Editing a nanobody against the UPF0235 protein FJ288_00640

The target is UPF0235 protein FJ288_00640 from unclassified Planctomycetota: MAEIVRAHAAGAVLAVKVVPGSSRERVVGPLGERLKVAVRKPAEKGAANKAVCVLVAEALGLRHGDVEVLRGRARPEKDLLIRGVSPAEALRRLLTQPAEY

The starting nanobody, numbered sequentially rather than by an antibody scheme: QVQLVESGGALVQPGGSLRLSCAASGFTIRGAIMRWYRQAPGKEREWVAGILVAFGLTSYEDSVKGRFTISRDDARNTVYLQMNSLKPEDTAVYYCAKIEGWTSRSSKLYWGQGTQVTVSS

The predicted pose of the binder on its target:
Amino acid sequence: MAEIVRAHAAGAVLAVKVVPGSSRERVVGPLGERLKVAVRKPAEKGAANKAVCVLVAEALGLRHGDVEVLRGRARPEKDLLIRGVSPAEALRRLLTQPAEY
Amino acid sequence: QVQLVESGGALVQPGGSLRLSCAASGFTIRGAIMRWYRQAPGKEREWVAGILVAFGLTSYEDSVKGRFTISRDDARNTVYLQMNSLKPEDTAVYYCAKIEGWTSRSSKLYWGQGTQVTVSS
């Protein structure tokens, strides 16, 4: 599996790039070697870390506690631990459209 | 403005092959998650395949896995769906979509107009 989604003993690790200053917080798409996640708050703040984990958990259809920052708590480039799913399943969830349009 | 134009749909016999194209304008596909959907008459639109374009990472709905392949041509800003071993149940209008972004509560997609694929004897 490519570096953006890689294996971990507890599940998968997702490489993201957090971009602040958005009025609409969302998972967006590729940016460089990472997945862009738009948030309101500066990336180095604890509130931004929580927002990122919540957004990614929701985008993947997981509980908020299933996603945590593994590395990069004080940087825009963060590695997120995704518990309970394989790298392949995490990728499938990123690429699949849920029922809402 | 984001535009997606699908082409390549046709009438084919079971077991045949087609390649669909999705030409994109108004954005660069390398910065996008691109998807193919299909809608059979009287049914809801369903996801078929997706690609995280910059990385070439793909995923497929189970019934098409091994038969359909999504690919891209960055220079032409175009995504493809190669469909092999076609079956009557693959008959549908096929749509290309670009994701704007999403949360669990909402997804926004840009859609093309679709291209008809008919698999029949």
């Amino acid at each position: 599996m490519a570096e953006i989604v890689r294996a971990h003993a507890a599940g998968a690790v997702l490489a993201v790039k957090v971009v602040p200053g958005s009025s609409r917080e969302r998972v967006v798409g590729p940016l460089g070697e990472r997945l862009k996640v738009a948030v309101r708050k500066p990336a180095e703040k604890g509130a931004a870390n929580k927002a990122v984990c919540v957004l990614v958990a929701e985008a993947l259809g997981l509980r908020h506690g299933d996603v945590e920052v593994l590395r990069g708590r004080a940087r825009p480039e963060k590695d997120l631990l995704i518990r309970g799913v394989s790298p392949a399943e995490a990728l499938r969830r990123l690429l699949t459209q849920p029922a809402e349009y | 403005q984001v535009q997606l134009v699908e082409s390549g749909g046709a009438l084919v016999q079971p077991g045949g092959s087609l390649r669909l194209s999705c030409a994109a304008s108004g954005f660069t596909i390398r910065g996008a998650i691109m998807r193919w959907y299909r809608q059979a008459p009287g049914k809801e639109r369903e996801w078929v395949a997706g690609i995280l374009v910059a990385f070439g990472l793909t995923s497929y709905e189970d019934s098409v896995k091994g038969r359909f392949t999504i690919s891209r041509d960055d220079a032409r800003n175009t995504v493809y769906l190669q469909m092999n071993s076609l079956k009557p149940e693959d008959t549908a209008v096929y749509y290309c979509a670009k994701i704007e972004g999403w949360t669990s509560r909402s997804s926004k997609l840009y859609w093309g107009q679709g291209t008809q694929v008919t698999v029949s004897s």

All structures and effects on binding here are computed predictions, not measurements.

The first mutant, Gly50→Asp in the binder's CDR2, is predicted to weaken binding greatly. Gly50 only grazes target Leu95, and with aspartate there is no reliable model of the complex. A charged side chain probably fits badly in a small space beside a leucine. The starting design remains the current lead.

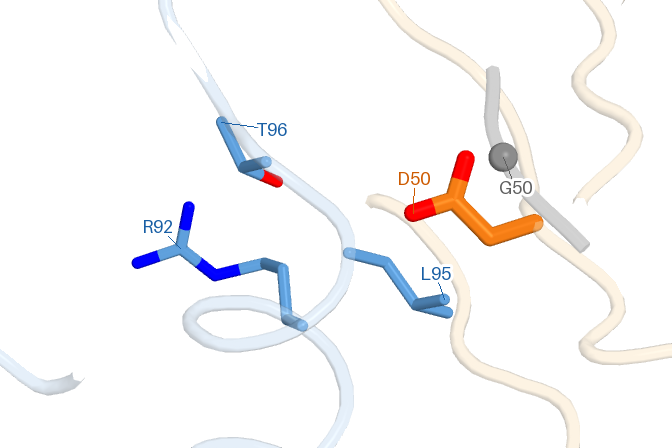
Gly50→Asp near target Arg92, Leu95 and Thr96, with the old residue gray, the new one orange and target residues blue. Each close-up shows one of several predicted models, with close polar atoms joined by dashes; only those that persist from model to model count as bonds in the text.

Predicted affinity after Ala54→Ile and Ser59→Gln, both in CDR2, is reduced. In the current lead, Ala54 rests on target Pro30 and Ser59 on target Leu95. The mutant's placement is uncertain. Both replacements are larger and could crowd these contacts, but their effects cannot be separated.

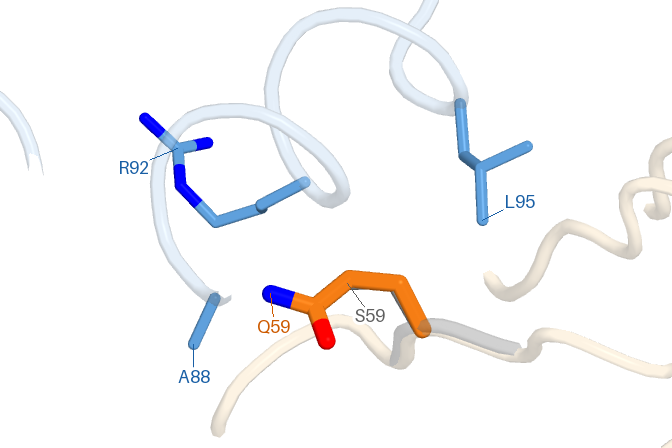
Ser59→Gln laid onto the earlier pose, near target Ala88, Arg92 and Leu95.

The expected effect on affinity of Gly50→Leu with Ile99→Leu in CDR3 is strongly detrimental. Ile99 lies at the fringe of target Val28 and Gln97, and the mutant finds no dependable pose. Leucine is uncharged, so bulk alone may be a problem at binder position 50, although the second edit could contribute.

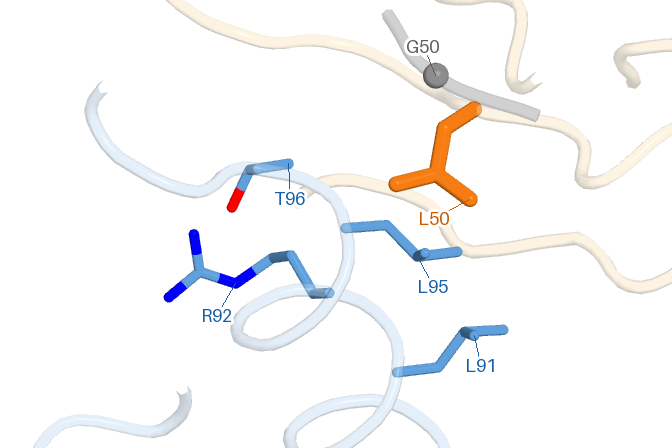
Gly50→Leu near target Leu91, Arg92, Leu95 and Thr96.

The Ile51→Tyr mutant is predicted to show weaker binding than the current lead. This CDR2 isoleucine hardly reaches target Leu95, and the tyrosine version cannot be placed confidently. Contacts explain little here; the larger ring may disturb the binder's own packing.

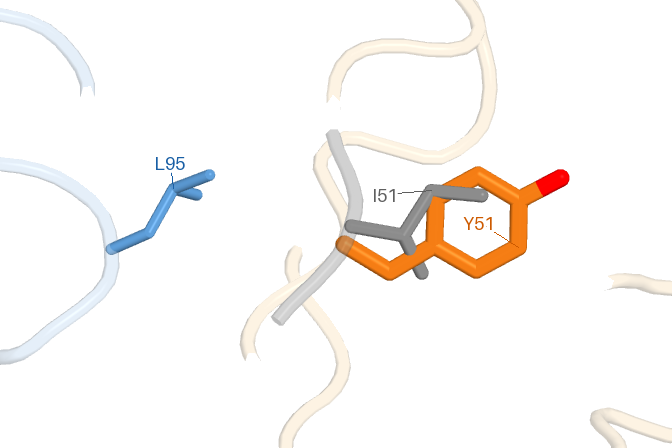
Ile51→Tyr near target Leu95.

In the CDR3 mutant Ser107→Ala, predicted recognition of the target is better. Serine only brushes target Pro98 and Glu100, whereas alanine settles against Pro98, plausibly because a methyl group suits the nonpolar ring better than a hydroxyl. Target Pro30 also trades binder Ala54 for Ile33. This mutant becomes the current lead.

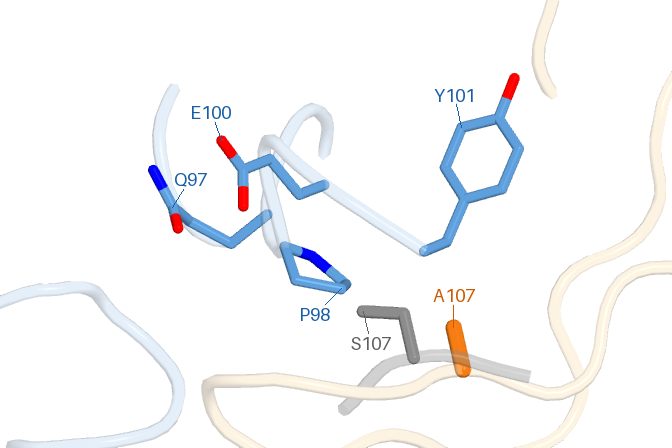
Ser107→Ala near target Gln97, Pro98, Glu100 and Tyr101.

Pairing Phe55→Leu in CDR2 with Ser106→Asp in CDR3 sharply weakens modelled binding. Phe55 lies against target Ile4 and Glu33, while Ser106 skims target Pro98. No reliable pose emerges. Either the loss of the aromatic surface or the added charge could be responsible.

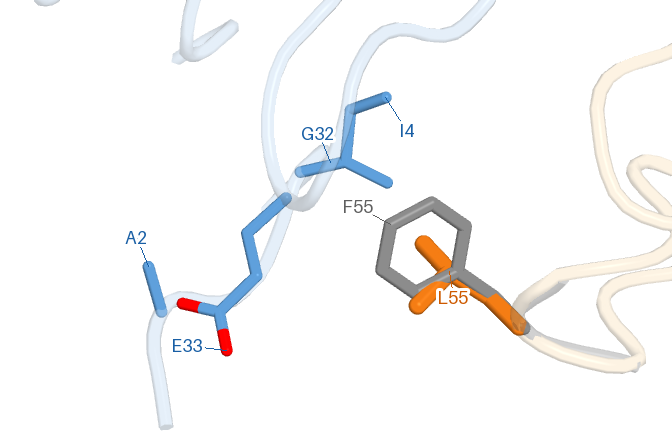
Phe55→Leu laid onto the earlier pose, near target Ala2, Ile4, Gly32 and Glu33.

Computed affinity after Ala32→Ile in CDR1 and Thr58→Ile in CDR2 is much reduced. Ala32 has only marginal contact with target Pro30, as does Thr58 with target Leu91 and Leu95. The mutant's pose is uncertain, so the cause is unclear, but adding hydrophobic bulk near a hydrophobic patch evidently need not help.

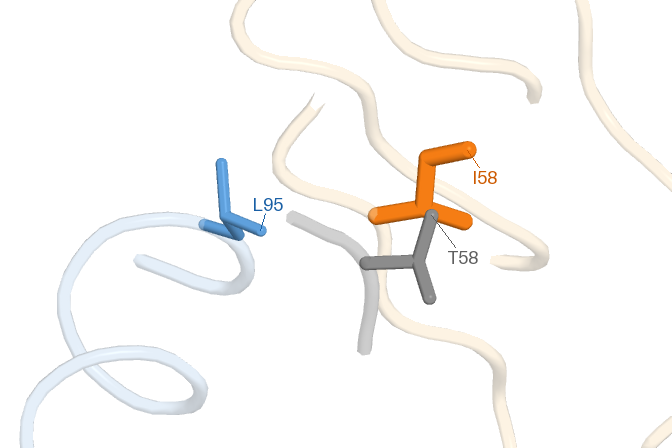
Thr58→Ile near target Leu95.

For Trp102→Ile in CDR3, essentially no effect on affinity is expected. Tryptophan covers target Val27, Ala59, Leu94, Gln97 and Pro98 and hydrogen-bonds to the Ala59 backbone. Isoleucine loses that bond and packs only against Ala59 and Gln97, but keeps a backbone-to-backbone hydrogen bond with Val27. That pairing may matter more than the ring, or new contacts from binder Ala54 and Phe55 to target Pro30 may compensate. The edit is not kept.

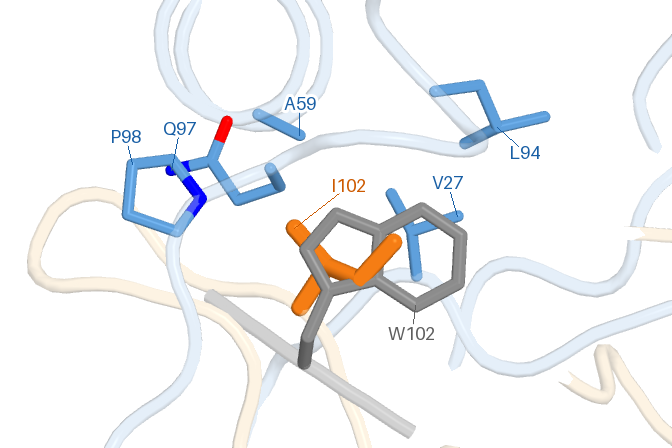
Trp102→Ile among target Val27, Ala59, Leu94, Gln97 and Pro98.

The CDR2 mutant Leu57→Tyr is predicted to show far weaker binding than the current lead. Both side chains meet target Leu91. Binder Phe55 gains target Ala2, while Trp102 loses its bond to target Ala59, and both Trp102 and Ala107 leave target Pro98. The previous mutant tolerates similar losses, so these contacts do not explain the drop.

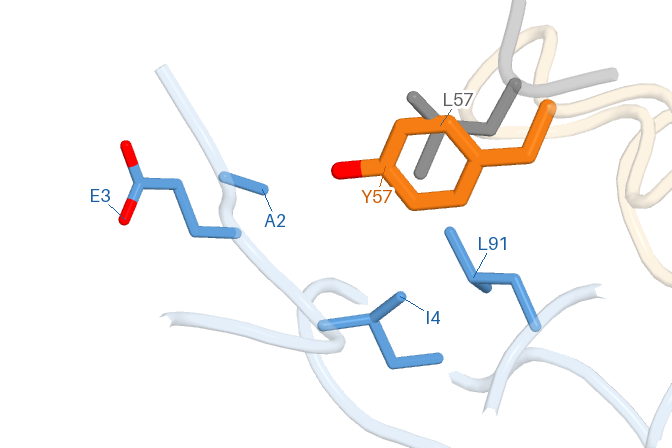
Leu57→Tyr near target Ala2, Glu3, Ile4 and Leu91.

With Gly50→Ser and Ser104→Asp, predicted recognition is much poorer, and no trustworthy pose forms. Ser104 in CDR3 sits against target Glu58, where aspartate would probably meet charge repulsion. Every mutant replacing Gly50 also fares badly, so even serine may be too large there.

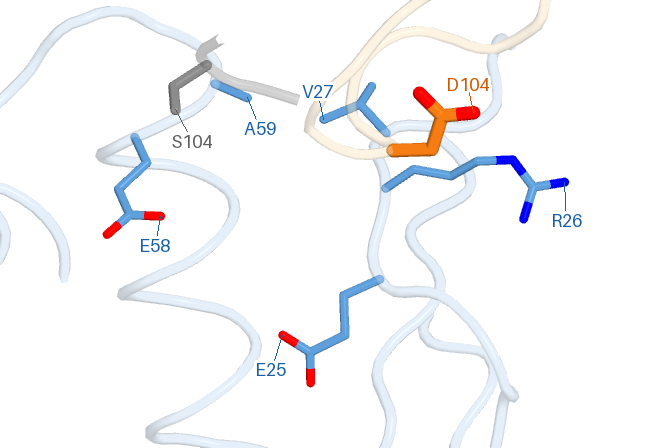
Ser104→Asp laid onto the earlier pose, near target Glu25, Arg26, Glu58 and Ala59.

The adjacent CDR3 edits Gly101→Ile and Trp102→Leu strengthen predicted binding. The pose shifts. Where glycine scarcely meets target Val27 and Val28, Ile101 takes over the backbone bond to Val27 and the packing against Val27 and Ala59. Leu102 lies along target Arg24 and Arg26, and binder Ile33 moves from target Pro30 to Val28 and Gly29. Sharing the surface between two aliphatic residues may outweigh the contacts lost by binder Thr103 and Ser104. Both edits join the current lead.

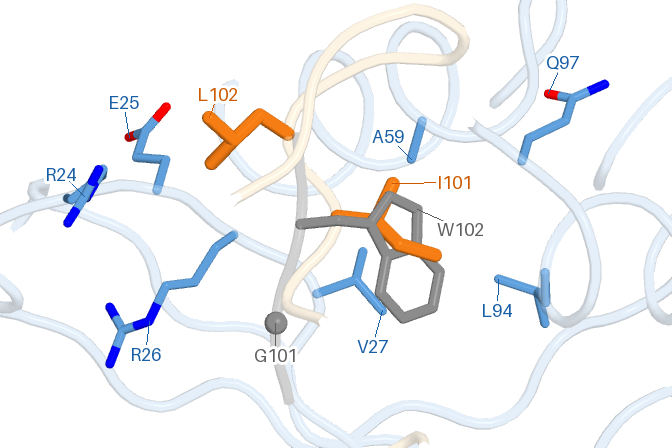
Gly101→Ile and Trp102→Leu near target Arg24, Arg26, Val27 and Ala59.

Expected affinity after Phe55→Leu and Ile101→Asp is greatly reduced, with no dependable pose. In the current lead, Phe55 spans target Ile4, Pro30, Glu33 and Arg34. Leucine offers less surface, and aspartate would bring a charge against nonpolar target Val27 and Ala59. Either could account for the loss.

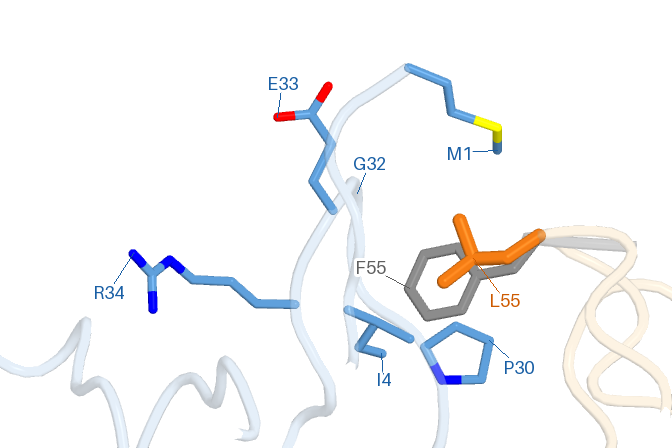
Phe55→Leu near target Ile4, Pro30, Glu33 and Arg34.

The modelled effect on affinity of Arg30→Lys in CDR1 is detrimental. Both residues are positively charged and make only glancing contact with target Pro30, so the interface offers no explanation.

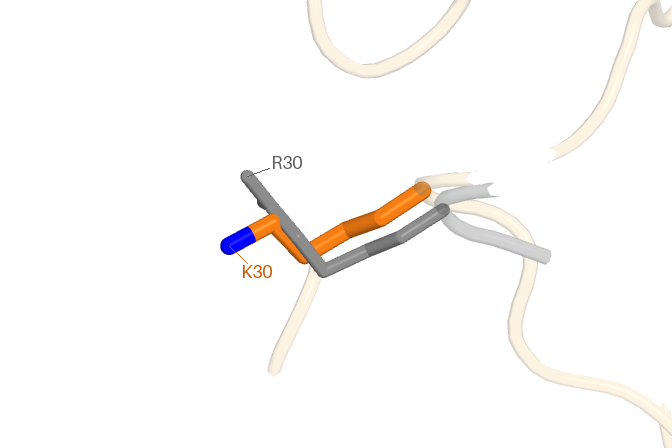
Arg30→Lys, with no target residue close enough to be drawn.

The Ile101→Ala mutant is expected to bind far more weakly than the current lead. Alanine gives up the backbone bond to target Val27 and the packing against Val27 and Ala59, touching Arg26 instead. In the shifted pose, binder Ile33 leaves target Val28 and Leu102 leaves target Arg24. A larger hydrophobic side chain seems necessary to hold this arrangement of the loop.

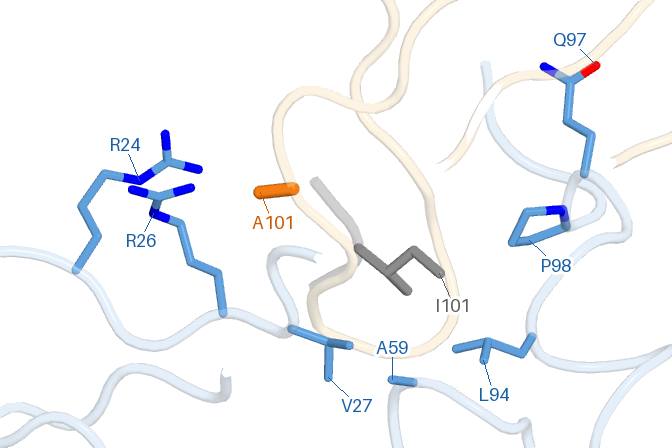
Ile101→Ala near target Arg24, Arg26, Val27 and Ala59.

In the mutant with Phe55→Arg and Glu100→Trp, computed recognition is much poorer and the pose is uncertain. Binder Glu100, in CDR3, forms a salt bridge with target Arg26 that tryptophan cannot make. Arginine meanwhile puts a charge where Phe55 covers target Ile4 and Pro30. Both are plausible costs.

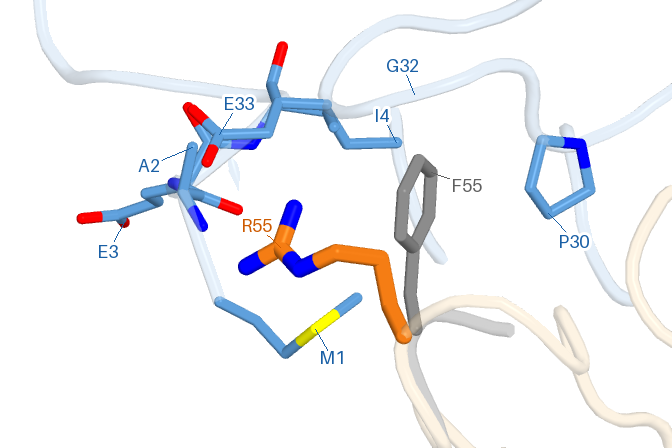
Phe55→Arg laid onto the earlier pose, near target Ile4, Pro30 and Glu33.

Combining Ile101→Phe and Ser104→Met in CDR3 leaves predicted binding about as it is. Phenylalanine keeps the isoleucine's contacts and also reaches target Leu94 and Gln97. Met104 makes a backbone hydrogen bond to target Glu58, while binder Arg35 loses its bond to target Thr96. An aromatic ring appears to fit, but the pair brings no net gain and is not kept.

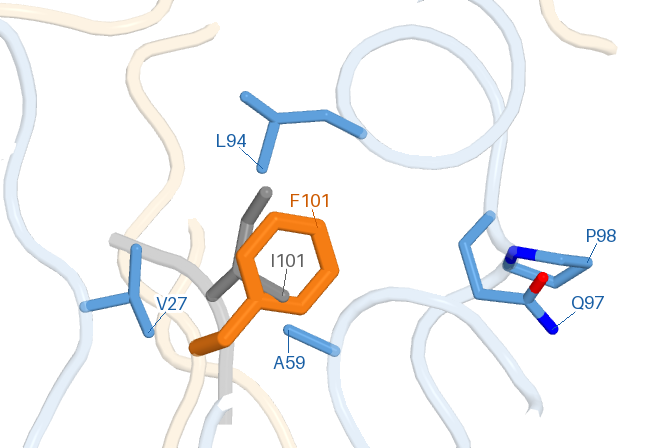
Ile101→Phe among target Val27, Ala59, Leu94, Gln97 and Pro98.

Predicted affinity after Gly31→Ala in CDR1 and Phe55→Tyr is reduced. Alanine, like glycine, stays at the edge of target Val28, Gly29 and Pro30. Tyrosine adds a hydrogen bond to the backbone of target Gly32 but loses Arg34, and binder Ile33 loses target Val28. The new bond may not repay the lost packing, though neither edit is tested alone.

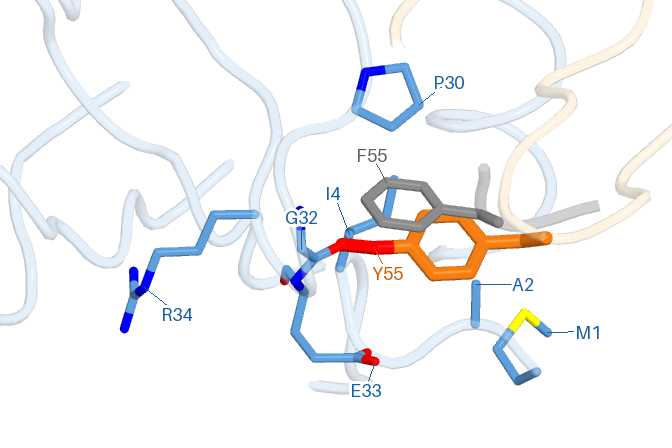
Phe55→Tyr near target Ile4, Pro30, Gly32, Glu33 and Arg34.

The expected effect on affinity of Thr103→Ser with Leu109→Tyr, both in CDR3, is beneficial. Ser103 remains peripheral, near target Glu25, Leu55 and Glu58. Leu109 has no consistent target contact, whereas tyrosine hydrogen-bonds to the backbone of target Pro98 and lies against target Glu100 and Tyr101. This hold on the target's tail is the likelier source of the gain, although the edits are not separated. Both are kept.

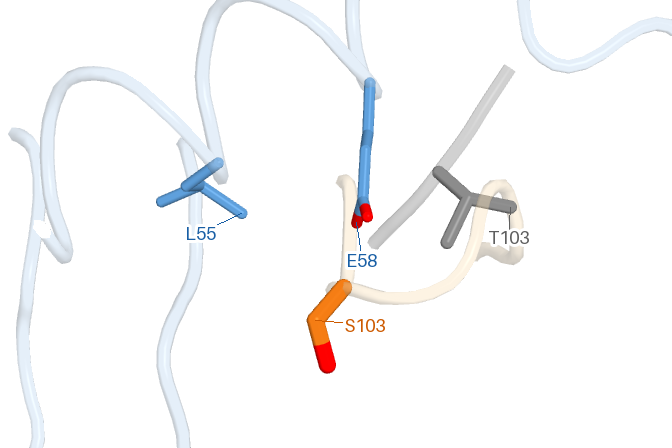
Thr103→Ser near target Leu55 and Glu58, with the old binder laid onto the new pose.

The best design carries Gly101→Ile, Trp102→Leu, Thr103→Ser, Ser107→Ala and Leu109→Tyr. Its interface is modelled with confidence, and it is predicted to bind far better than the start: QVQLVESGGALVQPGGSLRLSCAASGFTIRGAIMRWYRQAPGKEREWVAGILVAFGLTSYEDSVKGRFTISRDDARNTVYLQMNSLKPEDTAVYYCAKIEILSSRSAKYYWGQGTQVTVSS

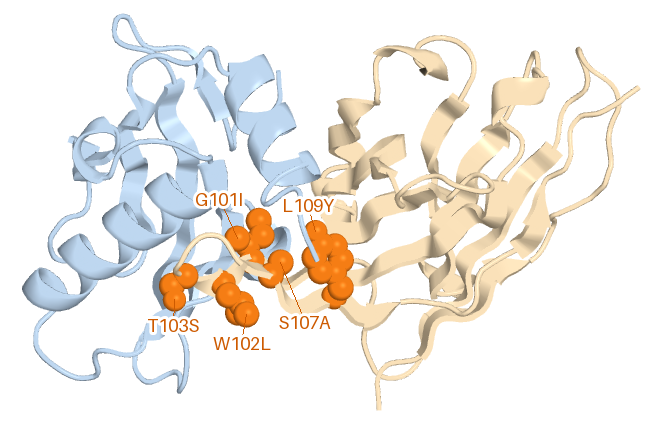
The final complex, with the target pale blue, the binder pale orange and side chains that differ from the start as orange spheres.

The predictions favor a largely hydrophobic binder surface secured by hydrogen bonds to the target's backbone. Binder Arg35 bonds to the backbone from target Leu94 to Gln97, and Trp47 to that of Leu95. In CDR2, Leu52, a small Ala54, an aromatic Phe55 and an aliphatic Leu57 cover the target patch around Ile4, Pro30, Leu91 and Leu95.

In CDR3, they favor an acidic residue at 100 facing target Arg26, a sizeable hydrophobic residue at 101 against target Val27 and Ala59, and leucine at 102 along target Arg24 and Arg26. Alanine at 107 and, probably, tyrosine at 109 suit the target's tail around Pro98.

They disfavor replacing binder Gly50, placing tyrosine at 51 or 57, shrinking Ile101 to alanine, and swapping Arg30 for lysine. Replacing Phe55 or putting aspartate at 101 or 104 also looks costly, though that evidence comes only from paired edits.